Mutations in a minibinder against a PilZ domain-containing protein

Target sequence: MKAGMSDHNKRDALRIPVKCKVKIRPLDYGPAYYGNCTDLSVSGLTVETNYVPRLDEKFDLFVMPPLDGAGPREPLAVRVKVVRCHQIEQGAIYELGLSILKVIR

Starting binder sequence: MNYEDIDFENITDEELIRILREMGPSERKSFADELAKKFEKQMSETSDEEEREDALYLYIWALFILLEIIKEEEEEQ

Structure prediction before any mutation:
Amino acid sequence: MKAGMSDHNKRDALRIPVKCKVKIRPLDYGPAYYGNCTDLSVSGLTVETNYVPRLDEKFDLFVMPPLDGAGPREPLAVRVKVVRCHQIEQGAIYELGLSILKVIR
Amino acid sequence: MNYEDIDFENITDEELIRILREMGPSERKSFADELAKKFEKQMSETSDEEEREDALYLYIWALFILLEIIKEEEEEQ
């Protein structure tokens, strides 16, 4: 039986499809990269980006606030580790599976 | 405290942290499920892109606070 489609998956909210902009900050003082978060759970994120990290690379990820949101909002930041990386489109777009190591305040 | 008693648009980080710290692991799992259900309902009820982005931000904000508490407890054990 495949996960996510069983009769007991009434809580599909454990892994939620989303679309939000993210900023990637490599820890080595390199340039920032940008992408989109497409999937979110309590333990990790899926991000589409043109950044090609090494497996197990750690970096900071910022979920960017909306431009016209209510009141001042800051990016929501986490330190992550790359656990998956594979190409999903011609033109060098990659899907990154990221585990969350800690929340940055 | 019940999930439905929380005003997510007005609650502060510190207030939500306090509420979540008082929960046990099974209560936090229920909270995560209810948070996700609220977010999904909001997304299905609005067609305005700004409102959808606001709802998503609040969901991720609350989820990250919950995650911080879960990881804090893992370090204490």

All structures and outcomes described here are computed, and none rests on a measured affinity.

Step 1. With p.Leu67Ala + p.Lys71Leu, both in helix 3, predicted binding is improved over the starting design. Binder residue 67 keeps target Val42 but releases Ile100. Leu71 only grazes target Ile100, Leu101 and Lys102, whereas the lysine lay against the first two and hydrogen-bonded to the Ile100 backbone. Binder Leu66 gains target Val42, and binder Tyr59 loses target Leu40. The contacts do not explain the gain, and neither mutation can be credited alone. This design becomes the reference, the best so far and the basis for further mutations.

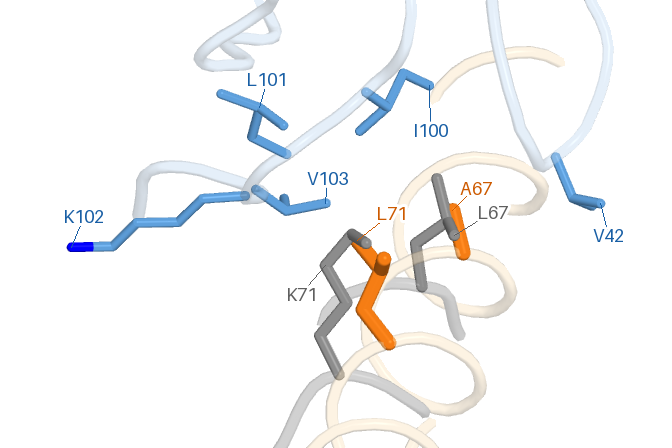
Binder mutations p.Leu67Ala + p.Lys71Leu near target Val42, Ile100, Leu101 and Lys102, with old side chains gray, new ones orange and target residues blue. Dashes in these pictures mark polar contacts in a single prediction; a bond that most other predictions lack is treated as absent in the text.

Step 2. The helix 3 mutation p.Leu58Met leaves predicted binding essentially unchanged. The leucine has no stable contact with the target, and the methionine merely brushes target Arg73, suggesting a peripheral position. The reference stays.

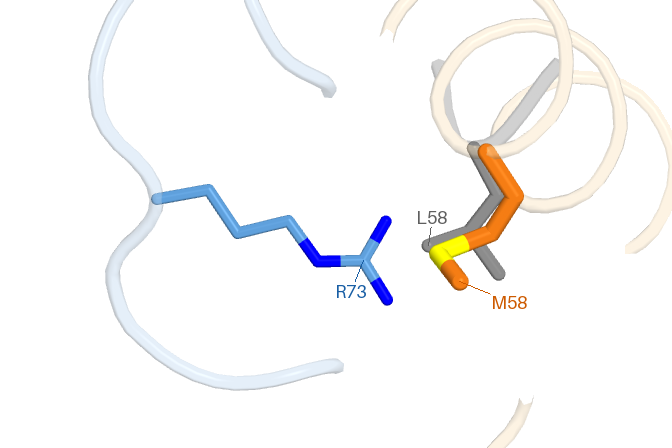
Binder mutation p.Leu58Met with target Arg73.

Step 3. For p.Trp61Phe + p.Leu71Asn, predicted binding is sharply reduced. The binder adopts a different pose, in which Phe61 meets target Val63, Pro65 and Pro72 as well as the tryptophan's partner, Leu76. Polar Asn71 loses the leucine's light contacts. The new ring contacts may simply reflect the altered pose, and the two effects cannot be separated. Neither mutation is kept.

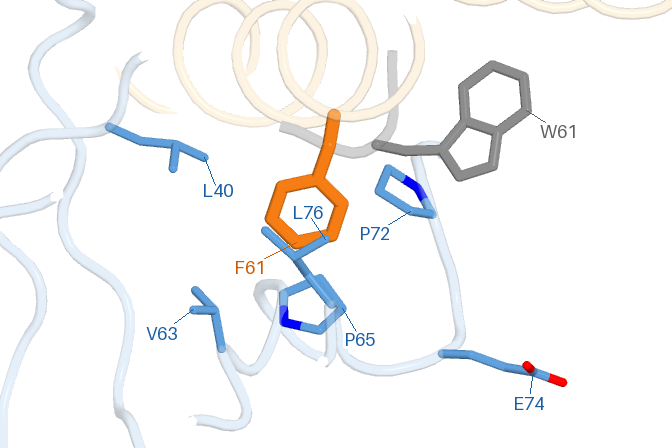
Binder mutation p.Trp61Phe with target Val63, Pro65, Pro72 and Leu76.

Step 4. The p.Tyr57Trp variant is predicted to bind worse. In helix 3, Tyr57 rests against target Pro65, Pro66, Arg73 and Leu76 and hydrogen-bonds to the backbone of target Glu74. Tryptophan adds target Val63, Met64 and Pro75 but loses that bond, while binder Phe64 leaves target Val103. The wider packing apparently does not replace the tyrosine's polar anchor, and Tyr57 remains.

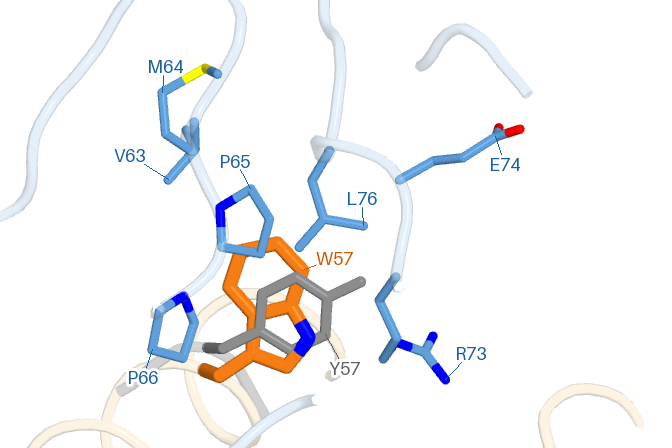
Binder mutation p.Tyr57Trp with target Pro65, Pro66, Arg73, Glu74 and Leu76.

Step 5. Predicted binding is about the same with p.Phe39Val + p.Leu63Ile. In helix 2, Val39 weakens the phenylalanine's contact with target Ile16. In helix 3, Ile63 holds target Leu40 and Val42 but drops Ser41. Binder Ile60 and Phe64 pick up target Cys20 and Leu40, respectively. Both replacements are hydrophobic, which may explain why the pair is tolerated. The reference is retained.

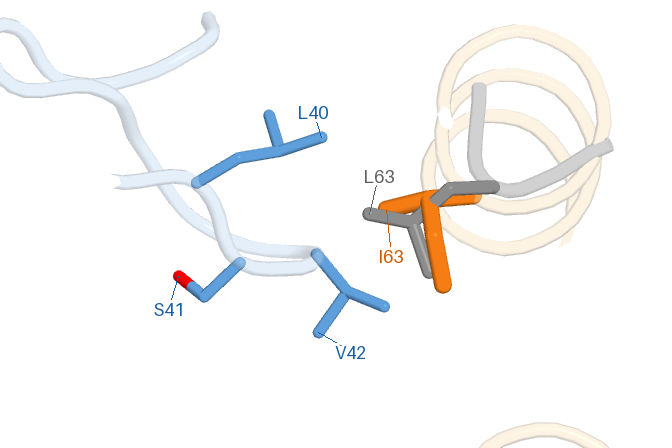
Binder mutation p.Leu63Ile with target Leu40, Ser41 and Val42.

Step 6. Combining p.Ala67Val + p.Ile70Tyr gives a design predicted to bind much worse. Val67 reaches target Ile100 as well as Val42, but Tyr70 retains little of the isoleucine's packing against Val42. The pose shifts, and the salt bridge from binder Asp54 to target Arg73 breaks. Added bulk in this part of helix 3 may displace the binder, although either mutation could be responsible. Both are discarded.

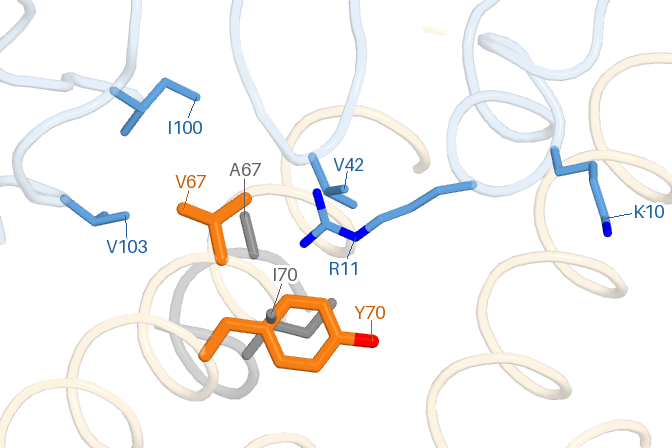
Binder mutations p.Ala67Val + p.Ile70Tyr with target Val42 and Ile100.

Step 7. With p.Glu50Thr + p.Tyr57Leu, predicted binding is greatly reduced. In the reference, these helix 3 residues meet target loops, Glu50 at Asp68 and Tyr57 around Pro65 and Pro66. The variant cannot be placed reliably, so its contacts are unknown. Losing the tyrosine's ring and hydroxyl is a plausible cause, but is not tested alone. The pair is dropped.

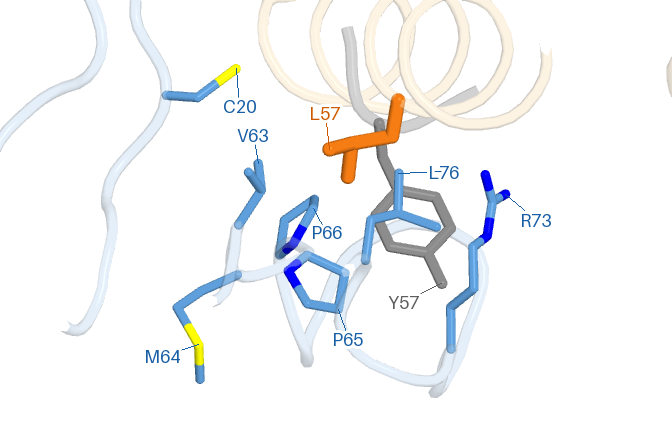
Binder mutation p.Tyr57Leu with target Pro65, Pro66, Arg73 and Leu76.

Step 8. The single mutation p.Ala67Phe strongly reduces predicted binding. Alanine sits against target Val42, whereas phenylalanine yields no dependable model of the complex. This site accommodates leucine in the starting design, but probably lacks room for a rigid aromatic ring. Ala67 stays.

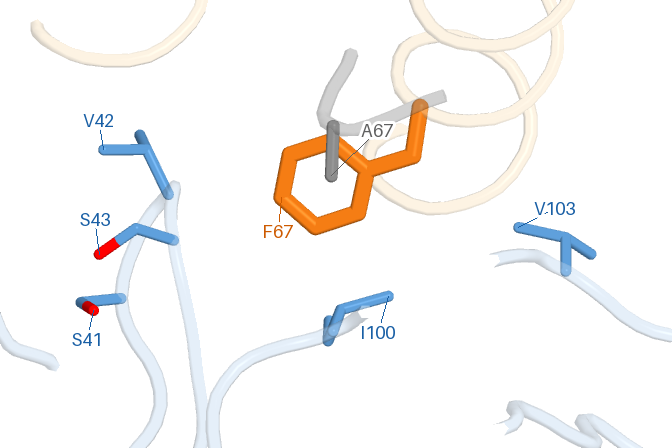
Binder mutation p.Ala67Phe with target Val42, Ile100 and Val103.

Step 9. A binder carrying p.Phe39Asp is predicted to bind far worse. Residue 39 still touches target Ile16, but now sets a carboxylate against a nonpolar side chain. Binder Glu50 also loses target Asp68, and the salt bridge to target Arg73 disappears. Since valine is tolerated in step 5, charge is a likelier problem than the missing ring. Phe39 is kept.

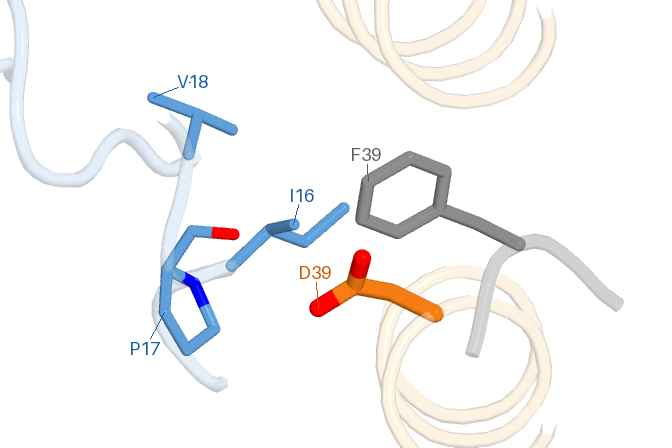
Binder mutation p.Phe39Asp with target Ile16, Pro17 and Val18.

Step 10. Predicted binding is improved by p.Trp61His. Both side chains lie against target Leu76, so the contacts offer no explanation. A smaller, more polar ring may suit a position that needs to cover only this leucine. His61 enters the reference.

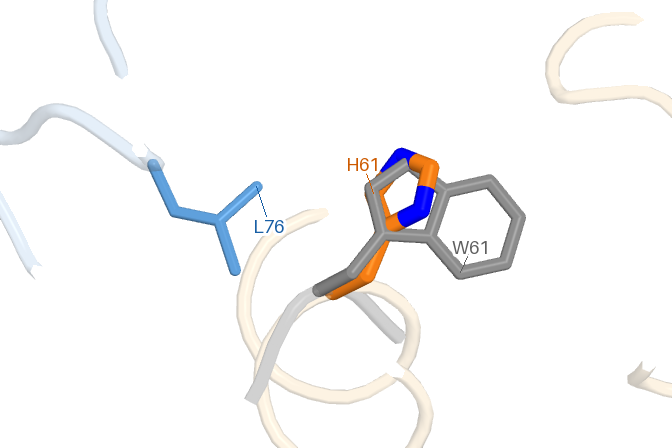
Binder mutation p.Trp61His with target Leu76.

Step 11. The pair p.Tyr57Trp + p.His61Gln is predicted to bind worse than the new reference. Gln61 preserves the contact with target Leu76. Trp57 spreads onto target Val63, Met64 and Arg73 but again lacks the backbone hydrogen bond, and binder Phe64 loses target Ile100 and Val103. The resemblance to step 4 points to the tryptophan, leaving the effect of glutamine uncertain. Neither is adopted.

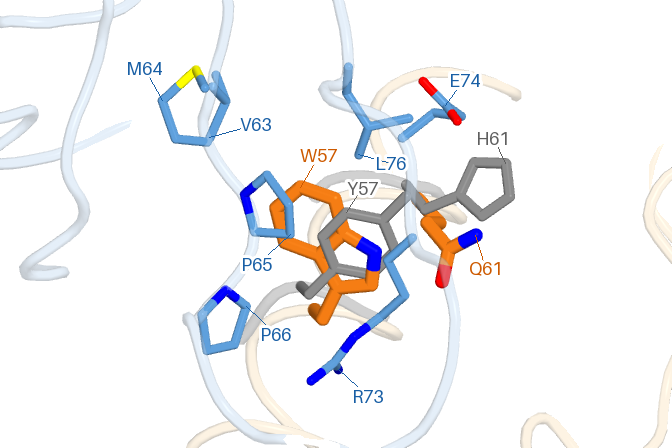
Binder mutations p.Tyr57Trp + p.His61Gln with target Val63, Met64, Arg73, Glu74 and Leu76.

Step 12. Under p.Leu63Tyr, predicted binding is reduced. Tyrosine keeps the leucine's contacts with target Leu40, Ser41 and Val42 and extends to Ile16, but binder Ala36 and Tyr59 both lose Ile16. The larger side chain seems to compete with its neighbors for the same surface. Leu63 remains.

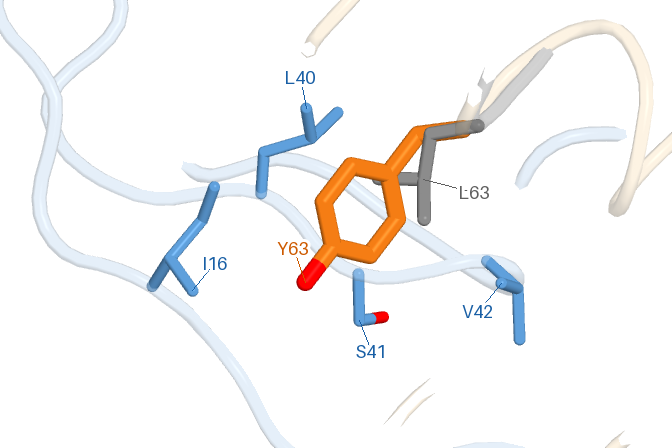
Binder mutation p.Leu63Tyr with target Ile16, Leu40, Ser41 and Val42.

Step 13. Introducing p.Ile60Asn reduces predicted binding substantially. From helix 3, isoleucine spans target Leu40, Val63 and Leu76, while asparagine reaches only Leu40. The pose moves, and binder Ala36 and Tyr59 come away from target Ile16. A polar amide is probably a poor match for this central hydrophobic patch, and Ile60 is retained.

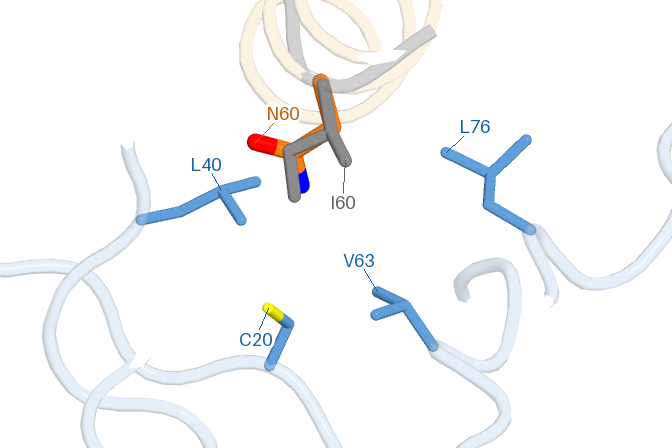
Binder mutation p.Ile60Asn with target Leu40, Val63 and Leu76.

Step 14. Applied alone to the His61 reference, p.Tyr57Trp is predicted to bind worse. The indole adds target Val63, Met64, Arg73 and Pro75, but the bond to the target Glu74 backbone is absent, and binder Phe64 loses target Ile100 and Val103. Tryptophan thus lowers predicted binding without the glutamine of step 11. Tyr57 stays.

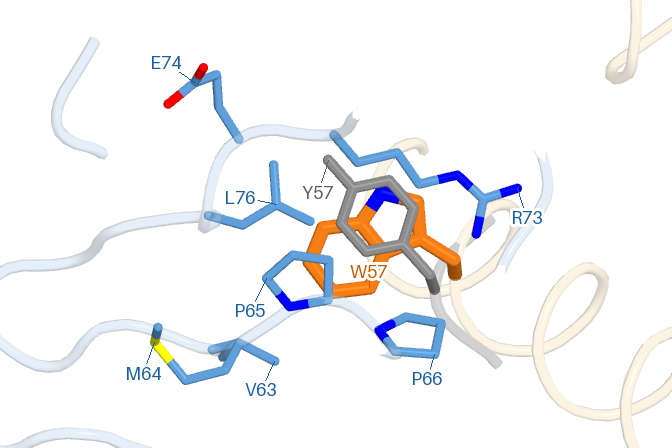
Binder mutation p.Tyr57Trp with target Val63, Met64, Arg73, Glu74 and Leu76.

Step 15. With p.Ile17Arg, in helix 1, the design is predicted to bind better. Isoleucine has only a glancing contact with target Arg105, and arginine places a like charge near it, which would ordinarily repel. Elsewhere, binder Leu71 gains target Met5 and binder Phe64 loses target Val103. The local contacts do not account for the improvement, which may be indirect. Arg17 joins the reference.

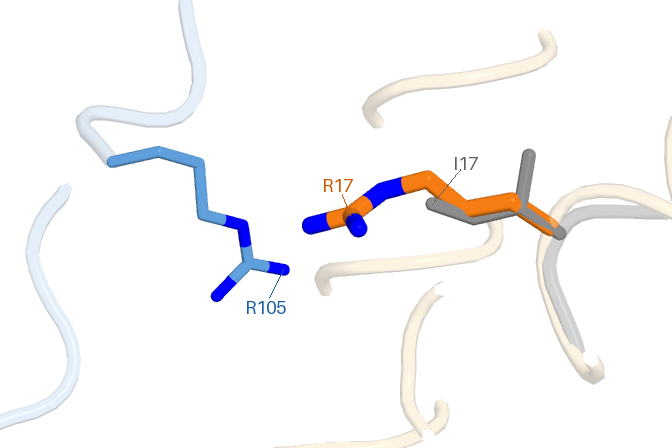
Binder mutation p.Ile17Arg with target Arg105.

Step 16. For p.Glu40Phe, in helix 2, predicted binding is reduced. The ring packs against target Ile16, which the glutamate only skims. However, binder Leu71 loses target Gly4, and binder Glu74 loses its hydrogen bond to target Asn9. These distant losses may outweigh the local gain, and the mutation is not kept.

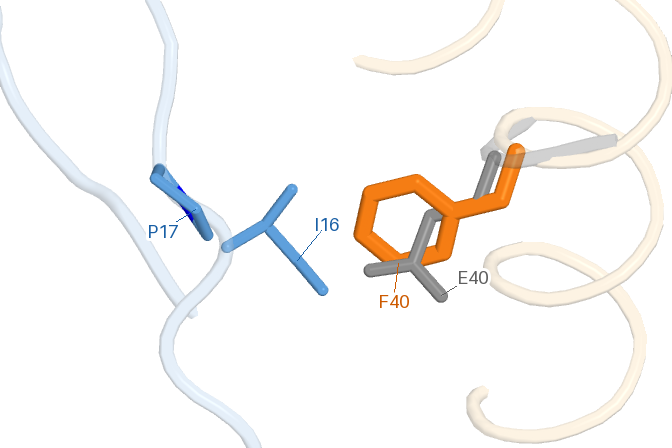
Binder mutation p.Glu40Phe with target Ile16 and Pro17.

Step 17. The helix 3 mutation p.Glu53Asn makes no appreciable difference to predicted binding. Asparagine maintains the contact with target Pro66 and removes a negative charge near target Asp68. That repulsion appears to cost little, and the reference stands.

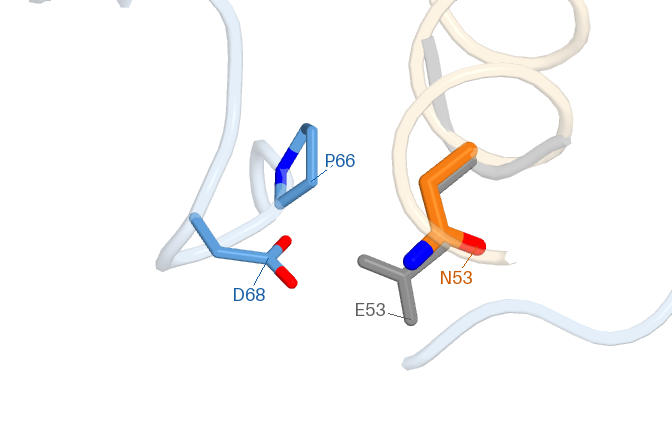
Binder mutation p.Glu53Asn with target Pro66 and Asp68.

Step 18. The p.Leu63Glu variant is predicted to bind much worse. Glutamate keeps target Leu40 and hydrogen-bonds to the Val42 backbone, but gives up the packing against Ser41 and Val42. Binder Ile70 and Leu71 also lose target Met5. The new bond probably cannot offset placing a charge on a hydrophobic surface, and Leu63 is kept.

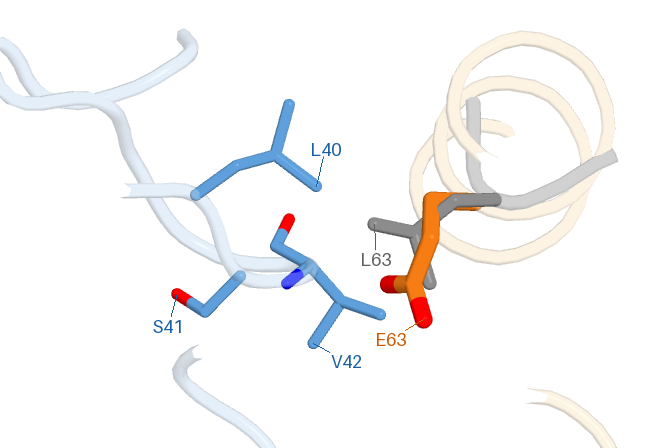
Binder mutation p.Leu63Glu with target Leu40, Ser41 and Val42.

The best design overall is the reference from step 15, carrying p.Ile17Arg + p.Trp61His + p.Leu67Ala + p.Lys71Leu. Its interface is modelled with confidence, and it is predicted to bind far better than the starting design.

Final binder sequence: MNYEDIDFENITDEELRRILREMGPSERKSFADELAKKFEKQMSETSDEEEREDALYLYIHALFILAEIILEEEEEQ

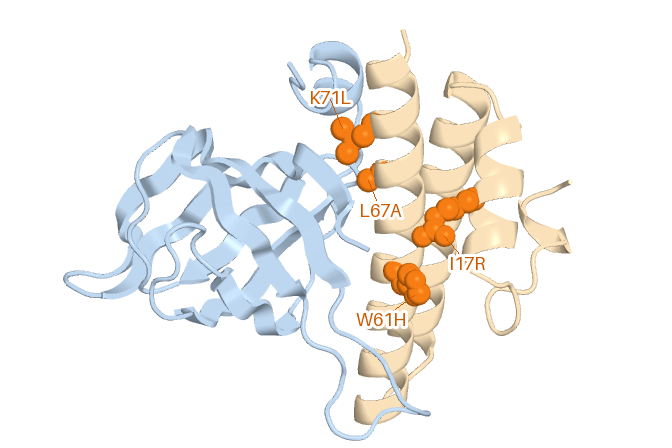
The final complex, with the target pale blue, the binder pale orange and side chains that differ from the start as orange spheres.

Against this target, the predictions favor a helix that lays nonpolar side chains across target Leu40, Val42, Val63 and Leu76. Binder Ile60 and Leu63 supply aliphatic packing, and Phe64, never varied, extends it to target Val78 and Ile100. Tyrosine is preferred at binder position 57, where it combines packing on the target's prolines with a backbone hydrogen bond. Position 61 favors histidine over tryptophan, and position 39 a hydrophobic partner for target Ile16. Ala67 and Leu71 are favored as a pair, and Arg17 for reasons that remain unclear. Salt bridges from binder Asp54 and Glu68 to target Arg73 and Arg105 flank the modelled interface.

The predictions argue against acidic residues at binder positions 39 and 63, asparagine at 60, and larger aromatic side chains at 40, 57, 63 and 67. Extra contact at one position often comes with losses elsewhere, so each mutation is best judged across the whole interface.